Design review of an antibody Fv against a bacterial Smr domain-containing protein

The target is a bacterial Smr domain-containing protein: MKYKLPELDLHGIYHIEVPAKVNKFLEDNQDNLPVLIITGNSNRMITIVKETVKSKGLEMNVKSHYNLGSFVIS

The starting Fv, with its heavy (HC) and light (LC) chains each numbered sequentially, is: VH: QVQLQESGPGLVKPSQTLSLTCTVSGGSIDYFRISWSWIRQPPGKGLEWIGVIVVLGQTFYSPSLKSRVSISWDTSKNQFSLKLSSVTPADTAVYYCARAYNEGNSAYFDYWGQGTMVTVSS VL: QSALTQPPSVSGTPGQSVTISCAGANNIFKSPDLVSWYQQLPGTAPKLMIYKASKRPSGIPDRFSGSKSGNTASLTISGLQAEDEADYYCASITSSDDSVFGTGTKLTVL

Here is the predicted structure of the unmutated complex.
């Protein structure tokens, strides 16, 4: 059996909006960790998400070494 | 133009830890789209992927070496390093560092160091 | 452990074409689209020749071409030249998300 993680895709989202969207996503799923956040290959986006995840006391790790735009939050 | 250079001892005794450093020049170690790998080649044999360090400092290792290998980086020195513990003569090889470029859910090694020979012998 | 299988050697004469195969066992390839090819001249580091199965980096002659069919990737070298004599490796990603190199092929130019 395979479960799909709850997923937030940030493609096309303005950077200024990202902290609020990530915070709401993590709050809505606080009892359903781990979750997946898709950032794409933007250094700016990854930094914003990392800071937001850290502020919630959670860990952020890439899903695979050959796809650096998808992150598992736990 | 990015250049990679391996450094470290060429001779290591059995049971010791092999320790190598790769110095990156001609560009910063910008780790968000690029990852950094170690690859080895025993004399007269094929290439063997050892592992990689990627964004956020996360590492992935070959299953055959995972219990003995550690890759780390020092971004202030633009370097990444390999440690391979409990070496035997079977670990004798040329060790390469390489840059892996990530594109379209793939990774390929576009820049390589010259390689450094490490002999494991008493 | 599971390697991408290549013929141990191939040979050709100047001006001819040779093809080197790279085949995965069951479930070894994540996708043949992820294959890259490397040339290793004697005593030197490998050099990227082909990426994403068929794309050539800048500076690589178009006589080097890559293709895929089913669970096999191929490197074709046309207009064979003496300086093409080298070892050739494919590389890809396994279904377990590890990078892996092929077994290697020695090309001899007769």
């Amino acid at each position: 059996m395979k479960y799909k993680l709850p997923e937030l895709d940030l493609h096309g989202i303005y950077h200024i909006e990202v902290p609020a969207k990530v915070n709401k996503f993590l709050e809505d799923n606080q009892d359903n960790l781990p979750v997946l956040i898709i950032t794409g290959n933007s250094n700016r986006m990854i930094t914003i998400v990392k800071e937001t995840v850290k502020s919630k006391g959670l860990e952020m790790n890439v899903k695979s070494h050959y796809n650096l735009g998808s992150f598992v939050i736990s | 133009q990015v250049q990679l250079q391996e450094s470290g001892p060429g001779l290591v005794k059995p049971s010791q830890t092999l320790s190598l450093t790769c110095t990156v020049s001609g560009g910063s170690i910008d780790y968000f789209r690029i990852s950094w790998s170690w690859i080895r080649q025993p004399p007269g044999k094929g290439l063997e992927w050892i592992g990689v360090i990627v964004v956020l400092g996360q590492t992935f290792y070959s299953p055959s070496l995972k219990s003995r290998v550690s890759i780390s980086w020092d971004t202030s020195k633009n370097q990444f390093s390999l440690k391979l513990s409990s070496v035997t003569p079977a670990d004798t090889a040329v060790y390469y560092c390489a840059r892996a470029y990530n594109e379209g859910n793939s990774a390929y090694f576009d820049y390589w160091g010259q390689g450094t020979m490490v002999t494991v012998s008493s | 452990q599971s390697a991408l299988t290549q013929p141990p050697s191939v040979s050709g004469t100047p001006g001819q074409s040779v093809t080197i195969s790279c085949a995965g066992a069951n479930n070894i390839f994540k996708s043949p689209d992820l294959v890259s090819w490397y040339q290793q001249l004697p005593g030197t580091a490998p050099k990227l020749m082909i990426y994403k199965a068929s794309k050539r980096p800048s500076g690589i002659p178009d006589r080097f071409s890559g293709s895929k069919s089913g669970n096999t990737a191929s490197l074709t070298i046309s207009g064979l030249q003496a300086e093409d004599e080298a070892d050739y490796y494919c590389a890809s990603i396994t279904s377990s998300d590890d990078s892996v190199f092929g077994t290697g092929t020695k090309l001899t130019v007769l």

All structures and binding effects here are model predictions, and experiments might show something different.

The first mutant, LC D97S, is predicted to impair binding. In the starting design this CDR-L3 aspartate lies against target Y66 and hydrogen bonds to it, while its backbone bonds to target H65. With serine, the model cannot place the Fv reliably, so a lost grip on Y66 is only a plausible explanation. The starting design remains the current lead.

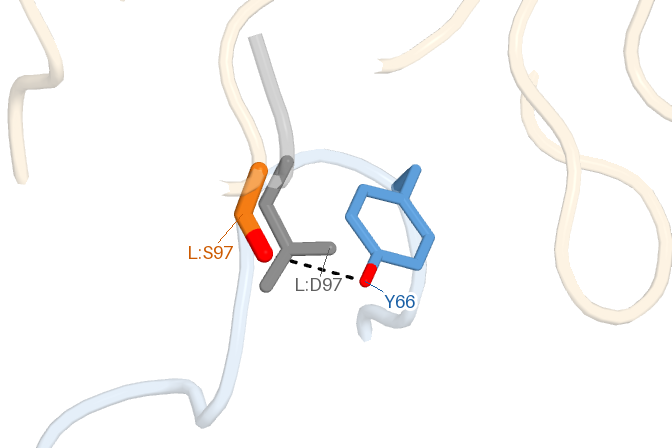
LC D97S beside target Y66, with the old side chain in gray, the new one in orange and the target in blue. Only one of the repeated predictions is pictured each time, with dashes for its possible hydrogen bonds; the text goes by what most predictions agree on, which may be fewer bonds.

HC F32A with HC N105D is superior by the score and becomes the current lead. In CDR-H1, the phenylalanine rests on target N43 and I46. Alanine gives up I46, touches target N41 and N43, and forms a backbone hydrogen bond to N43, perhaps because a smaller side chain lets the loop come closer. In CDR-H3, HC 105 trades contact with target Y66 for a hydrogen bond to target N67, whose amide is a natural partner for a carboxylate. Either mutation could account for the gain.

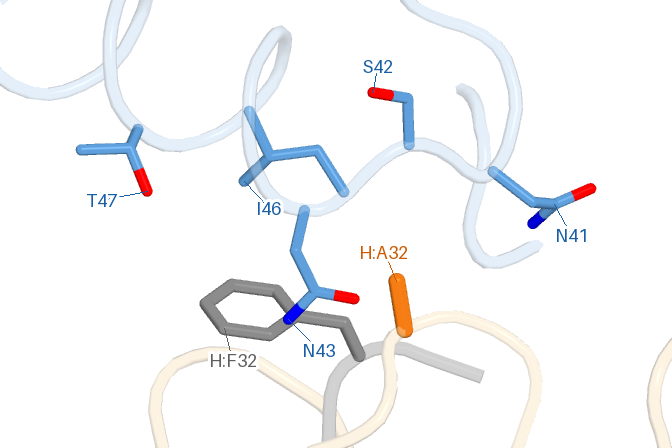
HC F32A with target N41, S42, N43, I46 and T47.

The mutant combining HC V54L, HC F60Y and LC L34A is much less likely to bind, by the model, and is dropped. In the current lead, HC V54 fits against target V62, H65 and L68, and HC F60 against target V62, S64 and H65. LC L34 has no consistent contact. The mutant yields no dependable complex to inspect. Enlarging two CDR-H2 side chains on the same patch may crowd it, but their effects cannot be separated from the LC change.

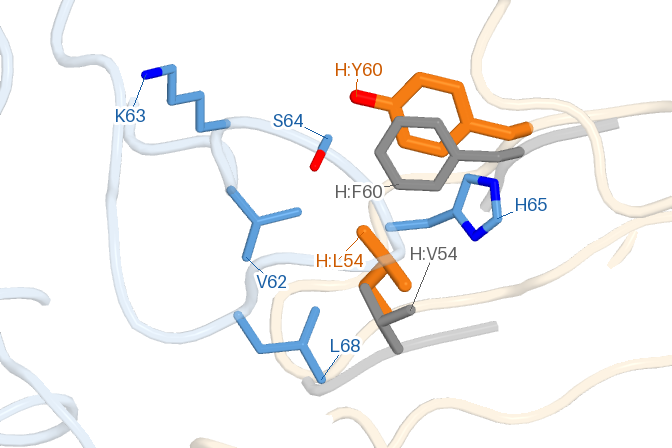
HC V54L and HC F60Y with target V62, K63, S64, H65 and L68.

Pairing HC I34K with LC D97G is expected to give a weaker binder, and neither is kept. HC 34 only grazes target L68, as isoleucine or as lysine. Glycine at LC 97 preserves the backbone bond to target H65 but loses both the hydrogen bond and the packing with target Y66. Together with the serine result, this suggests that the aspartate side chain matters, although the lysine may carry its own cost.

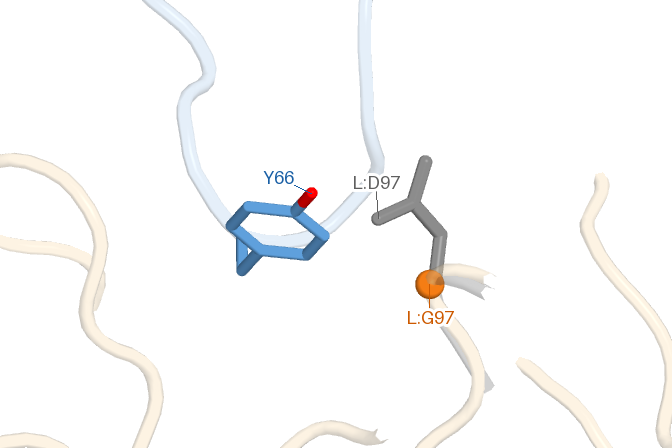
LC D97G beside target Y66.

Together, HC L56Y, HC F60R and LC D98R are predicted to impair binding severely, so the current lead stands. HC L56 normally sits among target I46, K50, M60 and F71, a largely nonpolar patch. HC F60 covers target V62, S64 and H65, and LC D98 scarcely reaches H65. No reliable bound arrangement emerges for the mutant. Tyrosine may be too bulky for the leucine's site, or arginine a poor substitute for the phenyl ring, but neither idea is tested alone.

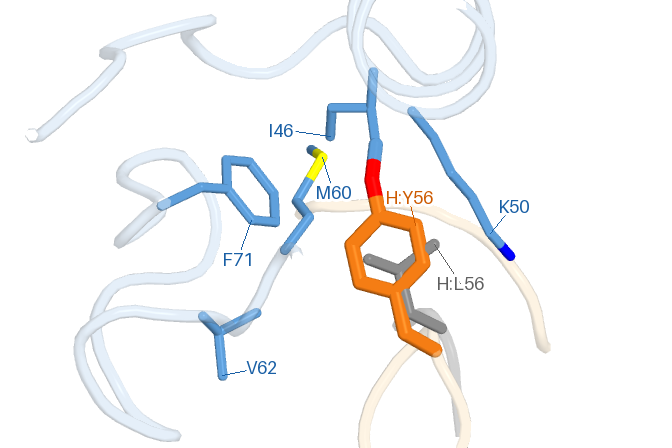
HC L56Y among target I46, K50, M60, V62 and F71.

LC I93V is predicted to improve binding and is carried forward. Both side chains lie against target Y66, valine being shorter by one carbon. In the mutant, LC L34 also comes into contact with that tyrosine, which suggests that the trim lets the ring settle better against the light chain.

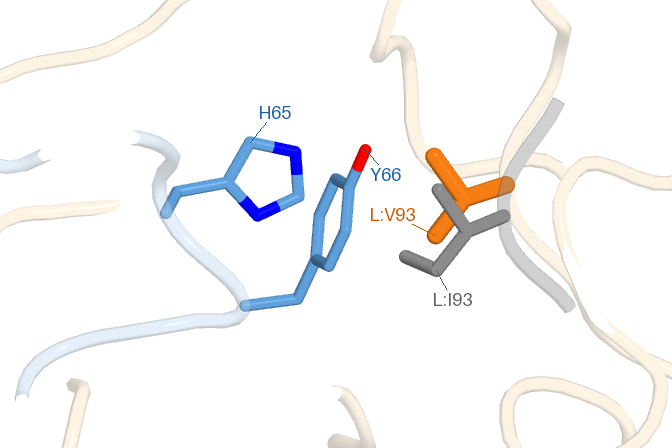
LC I93V with target H65 and Y66.

With HC Y31E, the Fv is more likely to bind, by the model, and this mutant becomes the current lead. Tyrosine and glutamate alike make only glancing contact with target N43. The mutation replaces an aromatic ring at the edge of the interface with a charged group, but the contacts do not explain the gain.

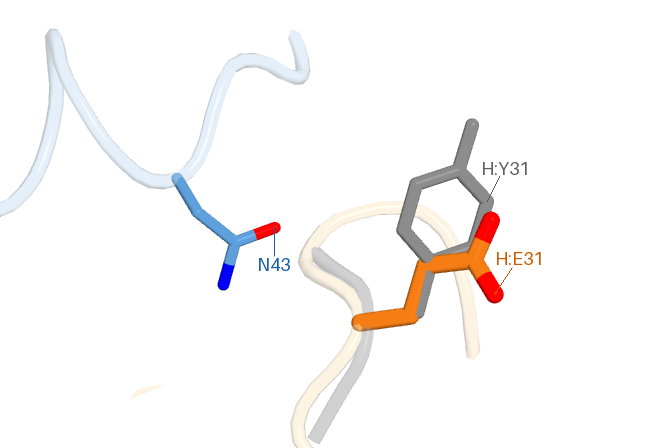
HC Y31E near target N43.

The combination of HC I34V, HC A107S and LC L34R is expected to be a stronger binder, and all three mutations are kept. Their own contacts change little: HC 34 still just brushes target L68, and HC 107 and LC 34 still flank target Y66. Elsewhere, HC N102 gains hydrogen bonds to target N41 and the backbone of target L68, along with contact to target N67. Meanwhile HC A32 leaves target N41, and HC V55 and L56 leave target I46. Better seating of CDR-H3 may outweigh those losses, though no single mutation can be credited.

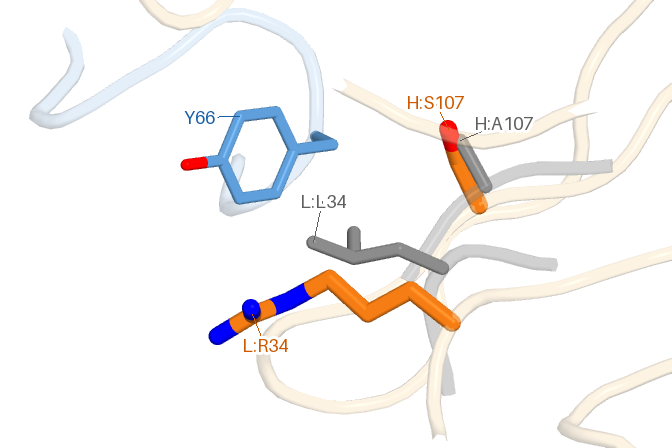
HC A107S and LC L34R around target Y66.

HC G104S with HC D105G is far inferior by the score and is discarded. HC G104 skims target Y66 and N67, whereas serine there holds no lasting contact. Glycine at HC 105 loses the aspartate's hydrogen bond to N67 and most of its contact with Y66. HC R33 and N102 also lose their bonds to target N41, and N102 its bond to the Y66 backbone, despite some new packing by CDR-H1 and CDR-H2. Moving a glycine along the loop may reshape CDR-H3, adding to the cost of removing the carboxylate.

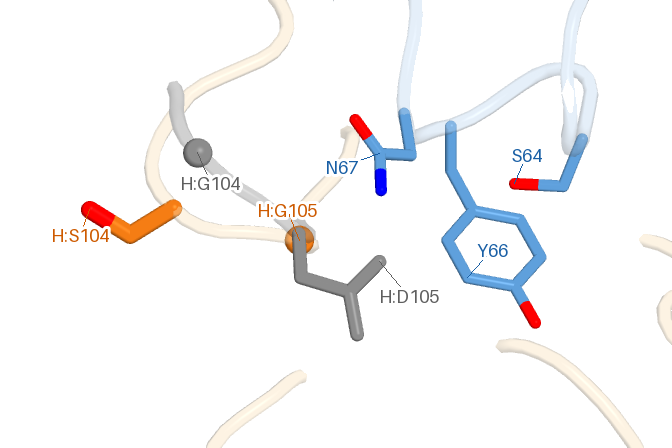
HC G104S and HC D105G with target S64, Y66 and N67.

HC N102H alone is predicted to impair binding sharply, so asparagine stays. The asparagine hydrogen bonds to target N41 and to the backbones of target Y66 and L68. Histidine lies against Y66 and L68 but retains only the bond to Y66, and HC S106 loses its backbone bond to that residue. A compact amide that both donates and accepts hydrogen bonds appears to fit this site in a way the larger ring cannot.

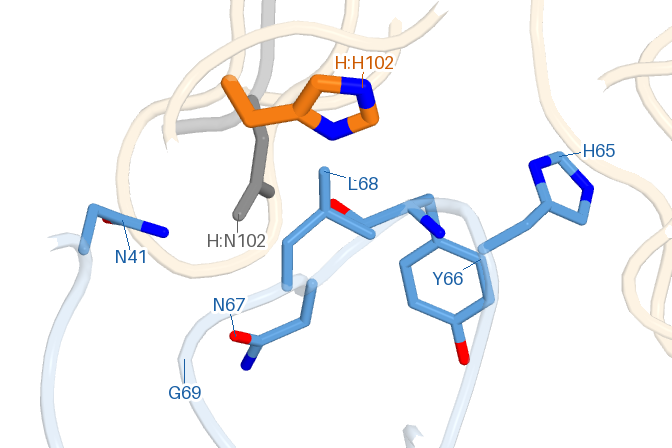
HC N102H with target N41 and the loop from H65 to G69.

The mutant carrying HC V54S and LC D97E is expected to be a much weaker binder and is set aside. Glutamate reproduces the aspartate's contacts with target H65 and Y66. Serine, however, loses the valine's contact with H65 and hardly reaches target V62 and L68, although neighboring CDR-H2 residues pick up some packing. The loss of nonpolar bulk at HC 54 is the likelier cause, but the longer acid may also contribute.

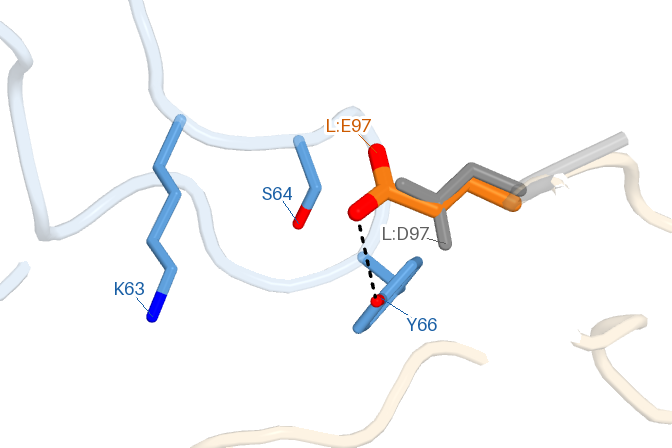
LC D97E with target K63, S64 and Y66.

HC R33W leaves predicted binding about the same, and the current lead keeps its arginine. Tryptophan still rests on target N41 but lacks the arginine's hydrogen bond to it. In possible compensation, HC A32 gains packing and a backbone bond with N41, and HC L56 regains target I46.

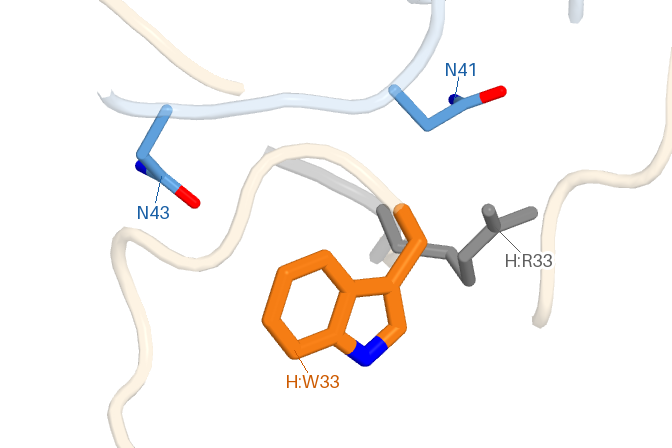
HC R33W beside target N41 and N43.

HC L56H is less likely to bind, by the model, and is not adopted. Leucine contacts target K50, M60 and F71, while histidine keeps only K50. The methionine and phenylalanine offer a hydrophobic surface that probably suits a branched aliphatic side chain better than a polar ring.

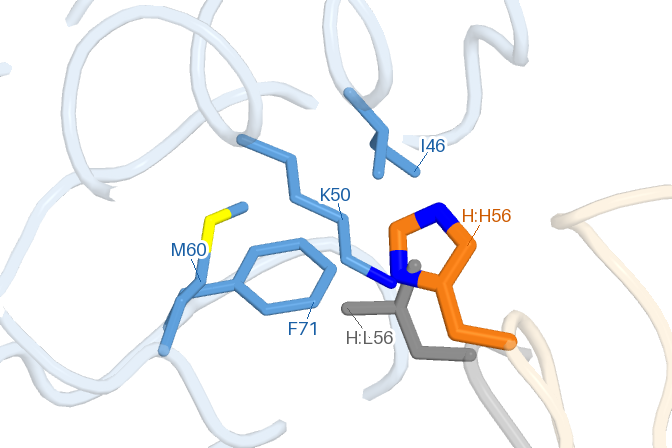
HC L56H among target I46, K50, M60 and F71.

Combining HC F60I, HC D105E and LC V93P gives a mutant that is markedly inferior by the score. Isoleucine loses the phenylalanine's contact with target V62 and only grazes target H65. Glutamate keeps the bond to target N67 but comes off target Y66, while proline still touches Y66 as valine does. HC N102 also loses its bonds to target N41 and the L68 backbone, and renewed packing by other residues on target N41 and I46 evidently does not make up the difference. Any of the three mutations may be responsible, and none is kept.

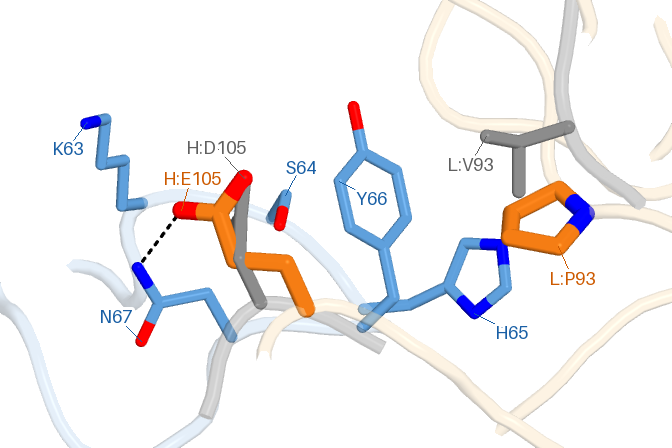
HC D105E and LC V93P with target residues K63 through N67.

HC S106T is about level with the current lead by the score and is not carried forward. Serine and threonine make the same main-chain hydrogen bond with the backbone of target Y66, which may be why the extra methyl matters little. HC D105 loses its packing on Y66 at no evident cost.

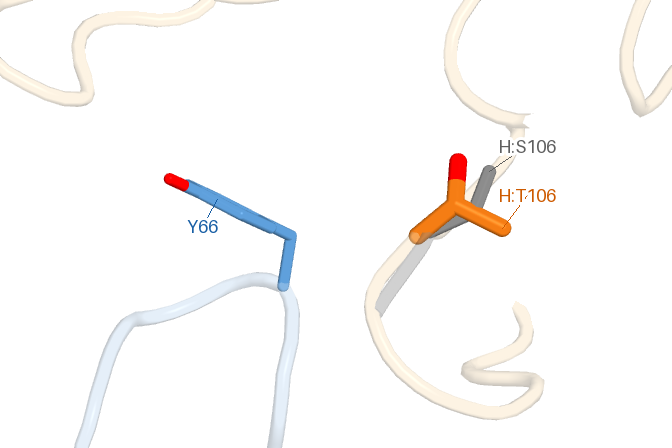
HC S106T beside target Y66.

The best design overall carries HC Y31E, F32A, I34V, N105D and A107S, with LC L34R and I93V. It is expected to be a much stronger binder than the starting Fv, and its interface is modelled with confidence.

Its sequence is: VH: QVQLQESGPGLVKPSQTLSLTCTVSGGSIDEARVSWSWIRQPPGKGLEWIGVIVVLGQTFYSPSLKSRVSISWDTSKNQFSLKLSSVTPADTAVYYCARAYNEGDSSYFDYWGQGTMVTVSS VL: QSALTQPPSVSGTPGQSVTISCAGANNIFKSPDRVSWYQQLPGTAPKLMIYKASKRPSGIPDRFSGSKSGNTASLTISGLQAEDEADYYCASVTSSDDSVFGTGTKLTVL

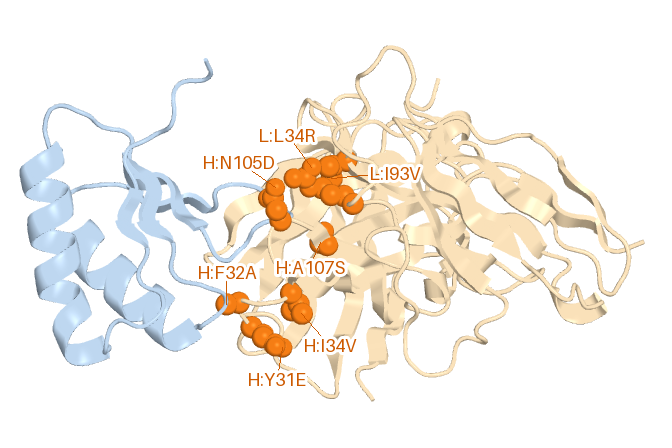
The whole final complex, with the target in pale blue, the binder in pale orange and the side chains that differ from the start as orange spheres.

The predictions favor a binder that encloses the target loop from H65 to L68, especially Y66. That tyrosine is surrounded by HC D105 and S107 and LC R34, V93 and D97, and it hydrogen bonds with LC K30, LC D97 and the HC S106 backbone. Single mutations support asparagine at HC 102, which bridges this loop and target N41, as well as aspartate at LC 97 and valine at LC 93. Aspartate at HC 105, facing target N67, and a small residue at HC 32, facing target N43, are favored on the evidence of combined mutations only.

In CDR-H2, the predictions favor well-fitted nonpolar side chains: valine at HC 54 and phenylalanine at HC 60 against target V62 and H65, and leucine at HC 56 against target M60 and F71. Of these, only HC 56 is tested alone. There is more freedom at HC 33 and 106, and glutamate is preferred over tyrosine at HC 31. The changes to avoid, by the model, are polar or bulkier residues at those CDR-H2 positions, removal of the acid at LC 97, and mutations that disturb the hydrogen bonds of HC N102.